The target is a type II toxin-antitoxin system PemK/MazF family toxin.

Target sequence: MTLEPKVGWLLNYSYLWADDHRRGDEEGIKNRPCALVTATRREGDRIVAIVVPVTHSPPADPTTAIEIPAVTKARLGLDAQRSWIICNEANVFAWPGPDLRAAAGRTPPSVWFGPLPPKLATAARQKLLGFARAGRLRQVPRTE

Starting nanobody, numbered sequentially along the chain: EVQLVESGGGLVQAGGSLRLSCVASGITLDFGVLAWYRQPPGNERDWVATIYVDLTDYADSVKGRFTVSRDNAKNTLYLQMNSLEPEDTATYYCWDNNRKIWGQGTLVTVSS

The two are predicted to dock like this:
């Protein structure tokens, strides 16, 4: 069964933080919502995907992140706590990869929480690219 | 030996088009943050475009006229330049931001 990537959607993912990867960790500590920033075909039908994490932890530097509006969180069935999309780091992997997880409470089972508003998805992509251009984007490859 | 080699520069009349290539050897360009810069005669090197995976961004002065792309099978970065103006005259360089490597440059001259 082929799972097609939905760019601009939130999915449930075992995200590996860049700091944890630097310390030698190879697996994420917990599952979390992540935004699929882009997915592109490479040679031989391989798809390369980039996800950025959502957290309840307010960023120390607000310029690294975008807050998700409460109405969006309610529509996606997420909790009521404030959340931020962190845009200065990413996990990069071959789609679909072993780190996708079923999102709680979905019938039928799905990895997806649902789409971000298009303006929010665009803002996250633009912010991530800005950090890449500035040499301030930390990438964690999730090969397997 | 790691090298970036640009080609495709030349003399073109205003309104014309050119396609620049940057071929990498000794490295792969996959997942790199890659860019084009240009240095007009007697001036500083200016940013033109950046590509990361399939995400792209452009300097305001070239938006809508220039397109950056890559072909990973050929290990090549491209810059398609359309509607060229005399102000686009410069030596164009490719840049690998991850490895901090410049190419040697290729000269583009746009005549009136």
């Amino acid at each position: 069964m082929t799972l097609e990537p939905k760019v601009g959607w939130l999915l449930n993912y075992s995200y590996l933080w860049a700091d944890d990867h630097r310390r030698g960790d190879e697996e994420g500590i917990k599952n979390r919502p992540c935004a699929l920033v882009t997915a592109t075909r490479r040679e031989g039908d391989r798809i390369v995907a980039i996800v950025v994490p959502v957290t309840h932890s307010p960023p120390a530097d607000p310029t690294t992140a975008i807050e998700i509006p409460a109405v969006t969180k309610a529509r996606l069935g997420l909790d009521a706590q404030r959340s931020w999309i962190i845009c200065n780091e990413a996990n990069v992997f071959a789609w679909p990869g072993p780190d996708l997880r079923a999102a709680a409470g979905r019938t039928p089972p799905s990895v997806w929480f649902g789409p971000l508003p298009p303006k929010l998805a665009t803002a996250a992509r633009q912010k991530l690219l800005g950090f890449a251009r500035a040499g301030r984007l930390r990438q964690v490859p999730r090969t397997e | 030996e790691v090298q970036l080699v640009e080609s495709g520069g030349g003399l073109v009349q205003a309104g014309g088009s050119l396609r620049l290539s940057c071929v990498a050897s000794g490295i792969t360009l996959d997942f790199g943050v890659l860019a084009w810069y240009r240095q007009p005669p007697g001036n500083e090197r200016d940013w033109v475009a950046t590509i990361y995976v399939d995400l792209t961004d452009y300097a305001d002065s070239v938006k809508g006229r220039f397109t950056v792309s890559r072909d990973n099978a050929k290990n090549t970065l491209y810059l398609q330049m359309n509607s060229l103006e005399p102000e686009d005259t410069a030596t164009y360089y490719c840049w690998d931001n991850n490895r901090k490597i410049w190419g040697q440059g290729t000269l583009v001259t746009v005549s009136s």

All structures and binding changes here come from computer predictions of each variant's interface, and none is measured.

## Mutant 1: positions 28, 30 and 54

Swapping binder threonine 28 to isoleucine, aspartate 30 to glutamine and aspartate 54 to asparagine leaves the modelled interaction essentially unchanged. Position 28 has no lasting target contact either way. Gln30 gives up a salt bridge to target Arg42, while Asn54 keeps the aspartate's hydrogen bond to target Thr38 and contact with Thr40. The starting design remains the parent sequence.

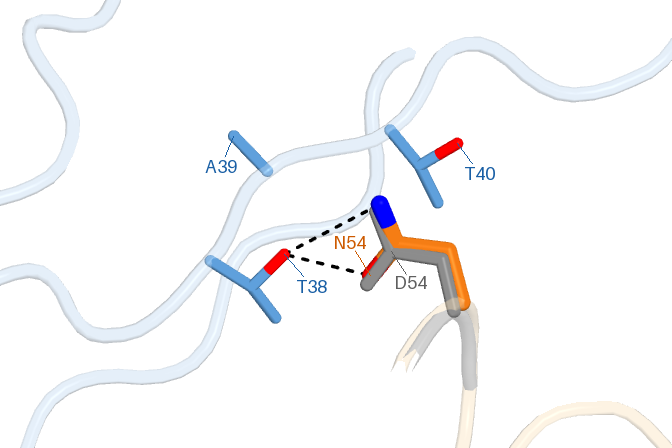
Aspartate 54 to asparagine beside target Thr38, Ala39 and Thr40, with the old side chain gray, the new one orange and target residues blue. Here and below, any dashes link polar atoms that lie close in one sampled model; the text follows the consensus of the predictions, so the two can differ.

## Mutant 2: positions 54 and 55

With aspartate 54 to tyrosine and leucine 55 to tyrosine, the nanobody is predicted to bind far more weakly. In the parent sequence these CDR2 residues lie against target Thr38, Thr40 and Leu129. The mutant cannot be placed reliably, perhaps because two adjacent aromatic rings are too bulky here.

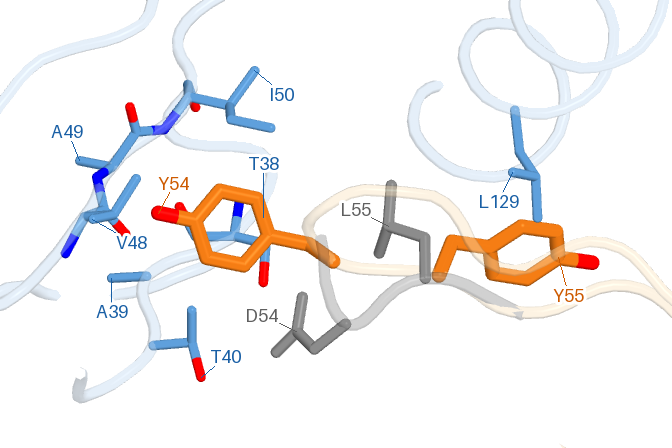
Aspartate 54 to tyrosine and leucine 55 to tyrosine, overlaid on the parent's pose near target Thr38, Thr40 and Leu129.

## Mutant 3: positions 33 and 97

Valine 33 to asparagine and asparagine 97 to tyrosine make the modelled interaction stronger. Asn33 stays against target Ala132 and hydrogen-bonds to its backbone, which valine's side chain cannot do. Tyr97 shifts that position's hydrogen bond from the backbone of target Ala132 to that of Arg133, and rests against Arg133 and Gly135.

Salt bridges also appear from binder Asp30 to target Arg46 and from binder Asp57 to target Arg133. Fuller engagement of this helix end plausibly helps, though neither swap is tested alone. This becomes the parent sequence.

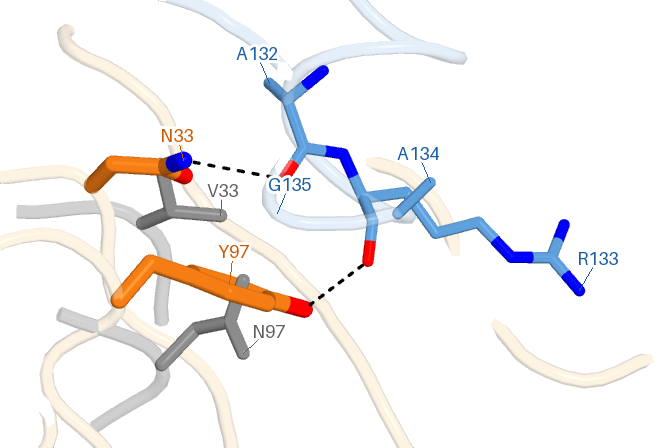
Valine 33 to asparagine and asparagine 97 to tyrosine, with target Ala132, Arg133, Ala134 and Gly135.

## Mutant 4: positions 50 and 97

After threonine 50 to aspartate and tyrosine 97 to arginine, the modelled interaction gets much weaker. Both original side chains lean on target Arg133. An aspartate might seem a natural partner for that arginine, but no dependable complex emerges. Two new charges may be poor substitutes for close packing.

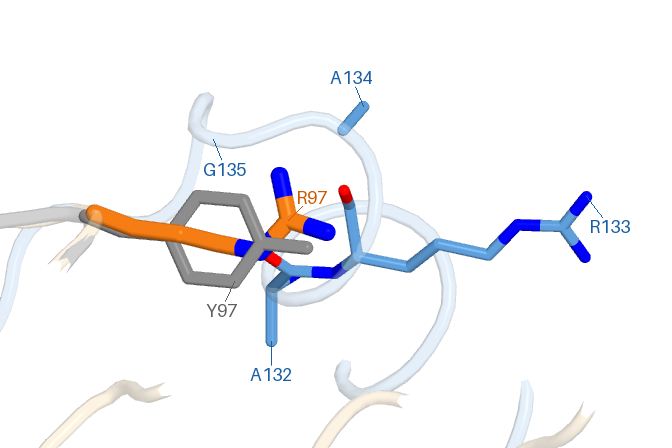
Tyrosine 97 to arginine, overlaid on the parent's pose beside target Ala132 through Gly135.

## Mutant 5: positions 54 and 57

Aspartate 54 to serine with aspartate 57 to leucine sharply weakens predicted binding. In the parent sequence, Asp54 touches target Thr40, and Asp57 lies against target Leu129 while pairing with Arg133. Leucine cannot form that salt bridge, a possible cause, but the mutant's placement is too uncertain to show its contacts.

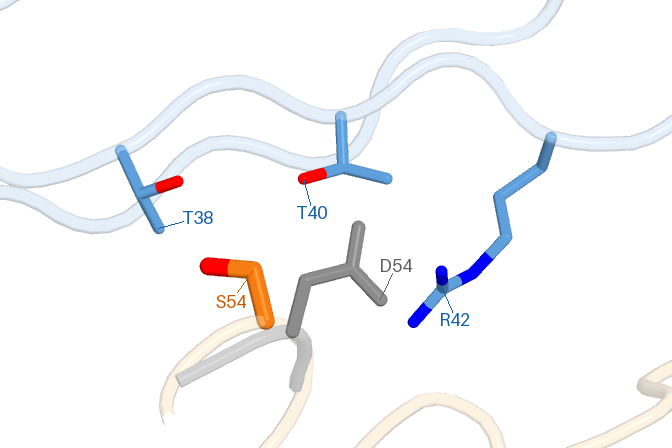
Aspartate 54 to serine, overlaid on the parent's pose near target Thr38, Thr40 and Arg42.

## Mutant 6: positions 31 and 97

The mutant carrying phenylalanine 31 to tryptophan and tyrosine 97 to arginine is predicted to bind more weakly. Trp31 still meets target Val48 and Val92 but trades Pro141 for Phe93. Arg97 hydrogen-bonds to the target backbone at Ala132 and Arg133, yet loses tyrosine's packing against Arg133. That loss, or a positive charge near the target arginine, may outweigh the added bond, although the bulkier Trp31 could also contribute.

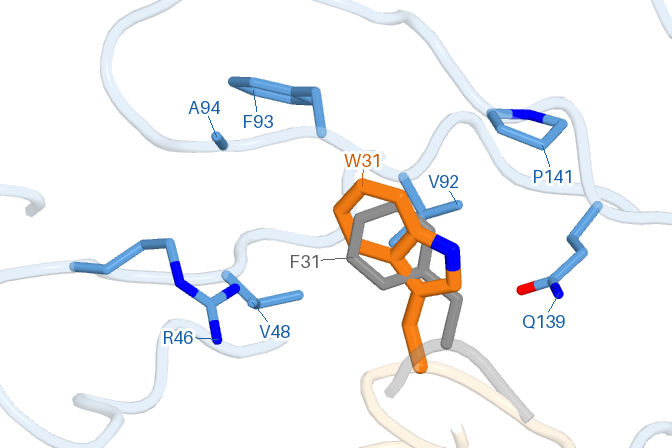
Phenylalanine 31 to tryptophan among target Val48, Val92, Phe93, Gln139 and Pro141.

## Mutant 7: positions 31 and 56

With phenylalanine 31 to threonine and threonine 56 to isoleucine, the nanobody is predicted to bind more tightly. Thr31 keeps the backbone hydrogen bond to target Gln139 and the contact with Val92, but leaves Val48 and Pro141. Position 56 only grazes target Leu129 before and after, while binder Tyr52 newly reaches target Leu128. These contacts do not clearly explain the gain, but a ring at 31 appears dispensable. Both swaps carry forward.

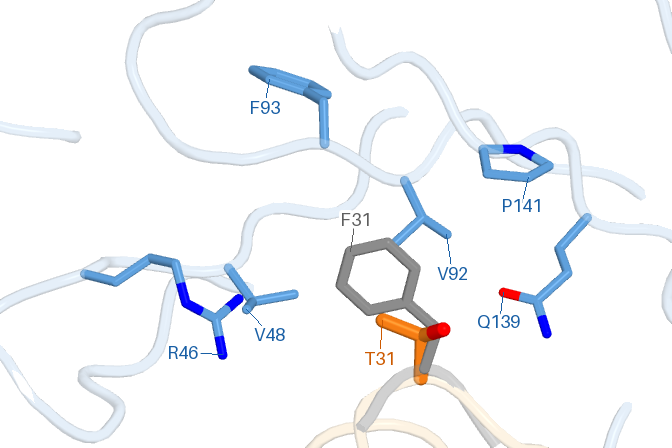
Phenylalanine 31 to threonine among target Val48, Val92, Gln139 and Pro141.

## Mutant 8: positions 32, 55 and 97

Glycine 32 to glutamate, leucine 55 to phenylalanine and tyrosine 97 to glycine together weaken the modelled interaction. Position 32 still only brushes target Gln139. Phe55 adds target Leu128 to leucine's contacts with Thr38, Arg125 and Leu129, though binder Asp57 slips off Leu129. Gly97 loses both the packing and the hydrogen bond at target Arg133, which may cost more than the added contacts return.

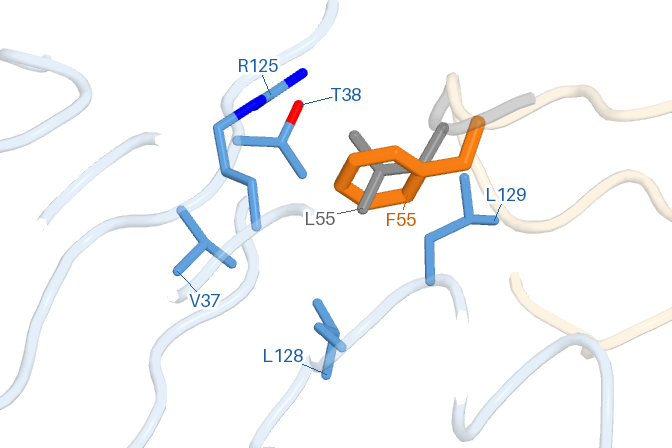
Leucine 55 to phenylalanine beside target Thr38, Arg125, Leu128 and Leu129.

## Mutant 9: positions 30, 54 and 98

The swaps are aspartate 30 to glutamine, aspartate 54 to asparagine and asparagine 98 to phenylalanine, and the modelled interaction gets stronger. Gln30 exchanges salt bridges with target Arg42 and Arg46 for contact with Val48. Asn54 keeps the bond to target Thr38 and adds one to the Ala39 backbone, plausibly because an amide can donate hydrogen bonds where a carboxylate cannot. Phe98 settles against target Gln139, which asparagine hardly reaches, and binder Asn72 gains a hydrogen bond to target Glu43.

The first two swaps bring no gain in mutant 1, so Phe98 or the changed background may make the difference. All three enter the parent sequence.

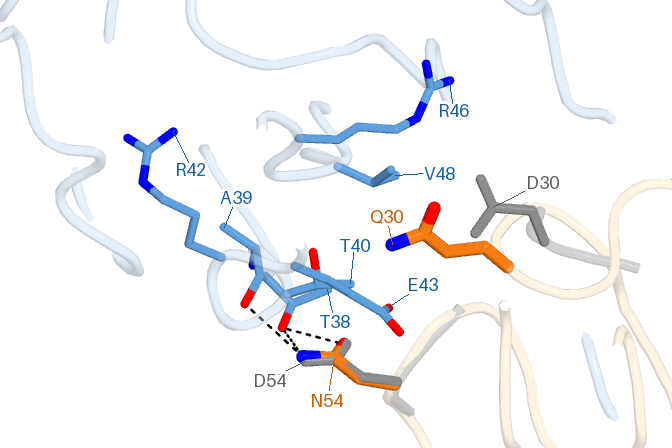
Aspartate 54 to asparagine and aspartate 30 to glutamine, with target Thr38, Ala39, Arg42, Arg46 and Val48.

## Mutant 10: positions 33, 55 and 97

Combining asparagine 33 to serine, leucine 55 to valine and tyrosine 97 to phenylalanine gives far weaker predicted binding. No trustworthy complex results, but each swap trims a group in use. Serine may fall short of the target Ala132 backbone, valine may not span target Thr38, Arg125 and Leu129, and phenylalanine lacks a hydroxyl to offer the target Arg133 backbone.

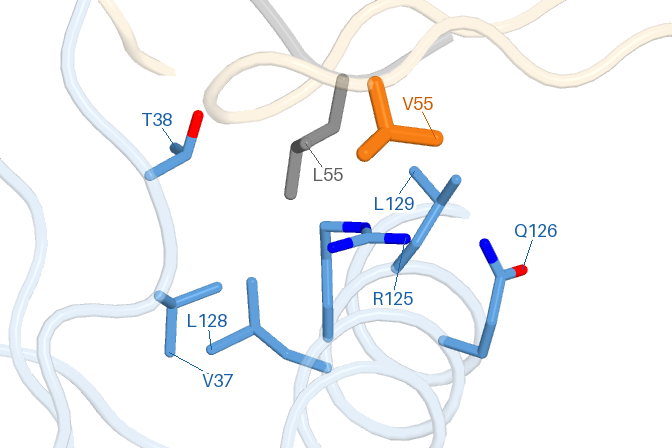
Leucine 55 to valine, overlaid on the parent's pose near target Thr38, Arg125 and Leu129.

## Mutant 11: positions 30 and 57

With glutamine 30 to glutamate and aspartate 57 to leucine, the modelled interaction gets far weaker. The mutant's position on the target is unresolved. Glu30 would put a charge beside nonpolar target Val48, and Leu57 cannot make the salt bridge to target Arg133. Mutant 5 shares Leu57 and a similar drop, which casts suspicion on that swap.

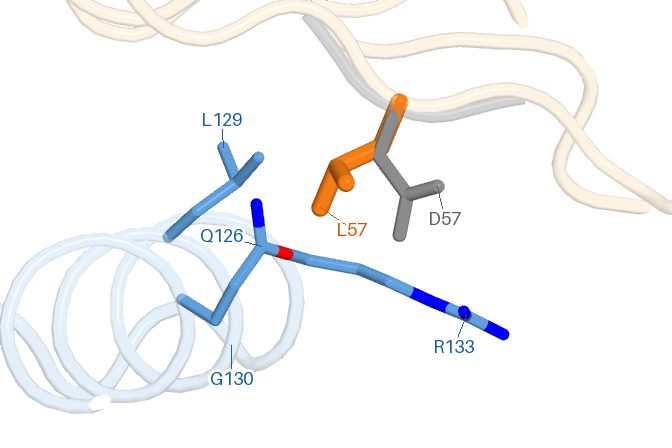
Aspartate 57 to leucine, overlaid on the parent's pose beside target Leu129 and Arg133.

## Mutant 12: positions 55, 57 and 97

Leucine 55 to glutamine, aspartate 57 to alanine and tyrosine 97 to tryptophan yield a nanobody predicted to bind much more weakly. Its contacts cannot be read reliably. The swaps put a polar group near target Leu129 and remove both the acid and the hydroxyl that serve target Arg133, so the hold on this helix may loosen at several points.

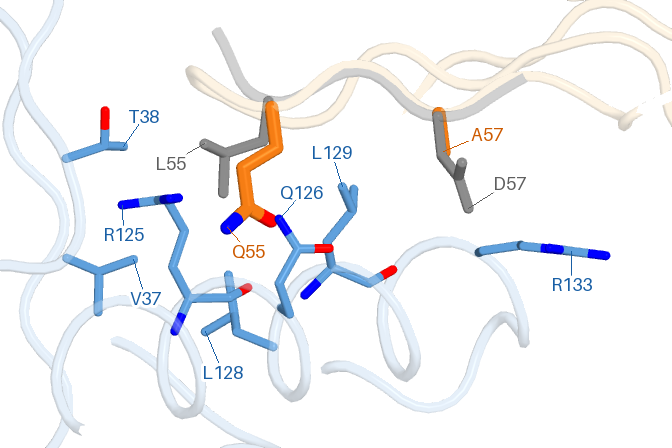
Leucine 55 to glutamine and aspartate 57 to alanine, overlaid on the parent's pose near target Thr38, Arg125, Leu129 and Arg133.

## Mutant 13: positions 54 and 98

Asparagine 54 to aspartate plus phenylalanine 98 to tyrosine makes the modelled interaction weaker. Tyr98 stays against target Gln139 and adds a hydrogen bond to the Leu137 backbone. Asp54 keeps its contacts with target Thr38 and Thr40 but loses the Ala39 backbone bond, and binder Asn72 lets go of target Glu43. This mirrors mutant 9 and suggests that the amide at 54 helps in this background.

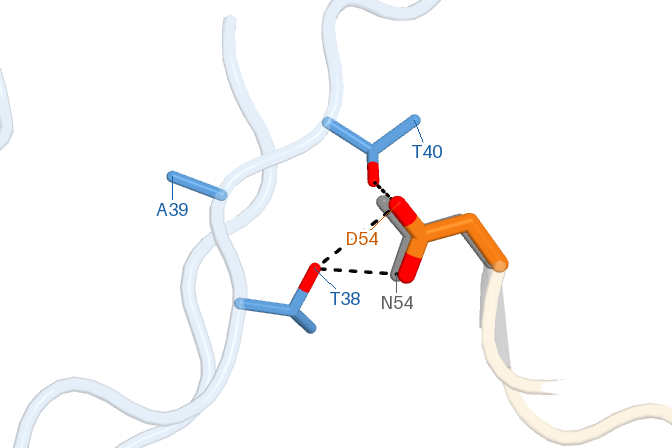
Asparagine 54 to aspartate beside target Thr38, Ala39 and Thr40.

## Mutant 14: positions 50 and 53

After threonine 50 to tryptophan and valine 53 to isoleucine, predicted binding falls steeply. In the parent sequence, binder Thr50 meets target Arg133 and binder Val53 meets target Ile50. Both replacements are larger, tryptophan greatly so, and crowding may be why no convincing complex forms.

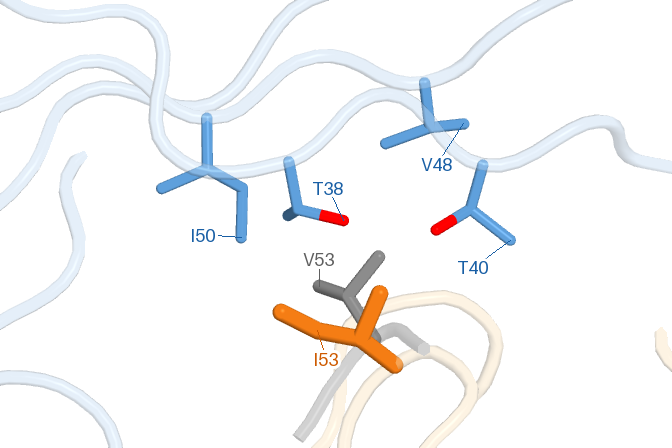
Valine 53 to isoleucine near target Thr38, Thr40, Val48 and Ile50.

## Mutant 15: positions 52 and 54

Swapping tyrosine 52 to isoleucine and asparagine 54 to aspartate greatly weakens the modelled interaction. Tyr52 nestles among target Ile50, Leu128, Ala132, Leu137 and Gln139, and hydrogen-bonds to Gln139. Isoleucine has neither that reach nor the hydroxyl, and the mutant finds no reliable placement. Since Asp54 is compatible with a defined complex in earlier designs, losing tyrosine is the likelier cause.

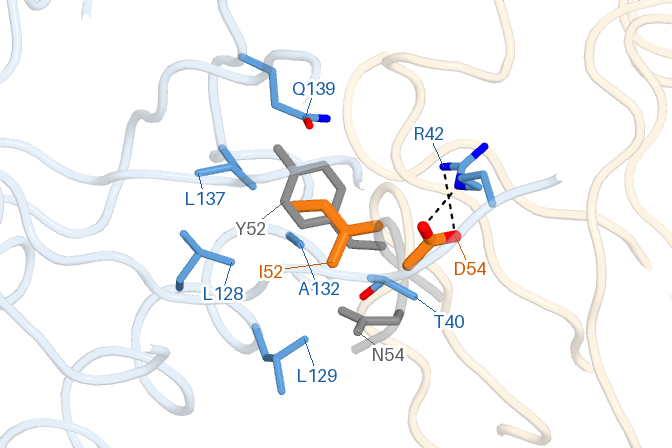
Tyrosine 52 to isoleucine and asparagine 54 to aspartate, overlaid on the parent's pose near target Thr40, Leu128, Ala132, Leu137 and Gln139.

## Mutant 16: positions 52 and 56

With tyrosine 52 to phenylalanine and isoleucine 56 to proline, the nanobody is predicted to bind far more weakly. Phe52 occupies much the same patch and reaches target Ala90, but loses the Gln139 hydrogen bond and the Ala132 contact. Binder Asn54 also loses its bonds to target Thr38 and Ala39. The missing hydroxyl, a proline-imposed change in CDR2 shape, or both could be responsible.

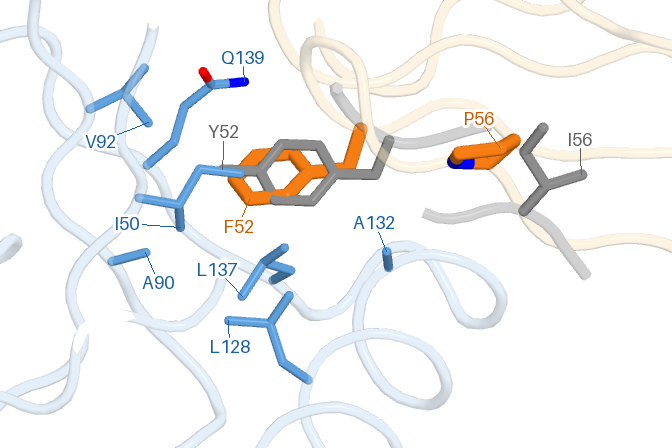
Tyrosine 52 to phenylalanine and isoleucine 56 to proline, with target Ile50, Ala90, Leu128, Ala132, Leu137 and Gln139.

## The final design

Mutant 9 is the best overall and is predicted to bind far more tightly than the start. It accumulates Gln30, Thr31, Asn33, Asn54, Ile56, Tyr97 and Phe98.

Final sequence: EVQLVESGGGLVQAGGSLRLSCVASGITLQTGNLAWYRQPPGNERDWVATIYVNLIDYADSVKGRFTVSRDNAKNTLYLQMNSLEPEDTATYYCWDYFRKIWGQGTLVTVSS

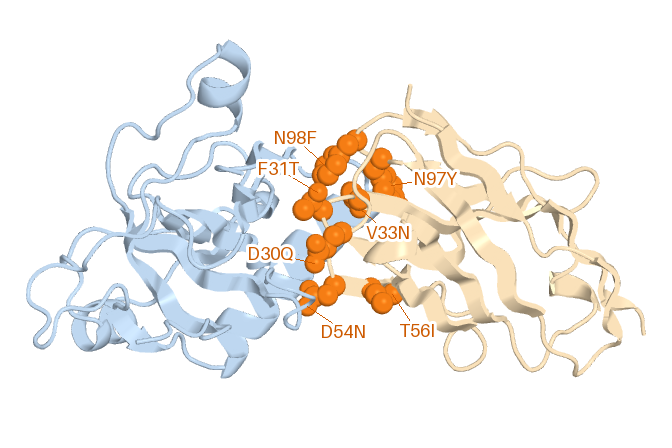
The whole final complex, with the target pale blue, the binder pale orange and side chains that differ from the start as orange spheres.

The predictions favor an interface centered on CDR2. Binder Tyr52 supplies a ring for the nonpolar patch around target Ile50, Leu128 and Leu137, plus a hydrogen bond to Gln139. Binder Asn54 offers a neutral amide to the target strand at Thr38 and Ala39, and binder Leu55 lays a hydrophobic side chain between that strand and the helix bearing Leu129.

At target Ala132 and Arg133, they favor backbone hydrogen bonds from binder Asn33 and Tyr97, an acid at binder position 57, and packing from binder Trp47 and Thr50. Binder Phe98 covers target Gln139, while position 31 can be small because it bonds through its backbone. Salt bridges to target Arg42 and Arg46 appear dispensable.

Because every mutant combines swaps, these preferences are inferences. The predictions argue against replacing the tyrosines at binder positions 52 and 97, removing the charge at 57, crowding positions 50 and 54 with large rings, or putting proline at 56.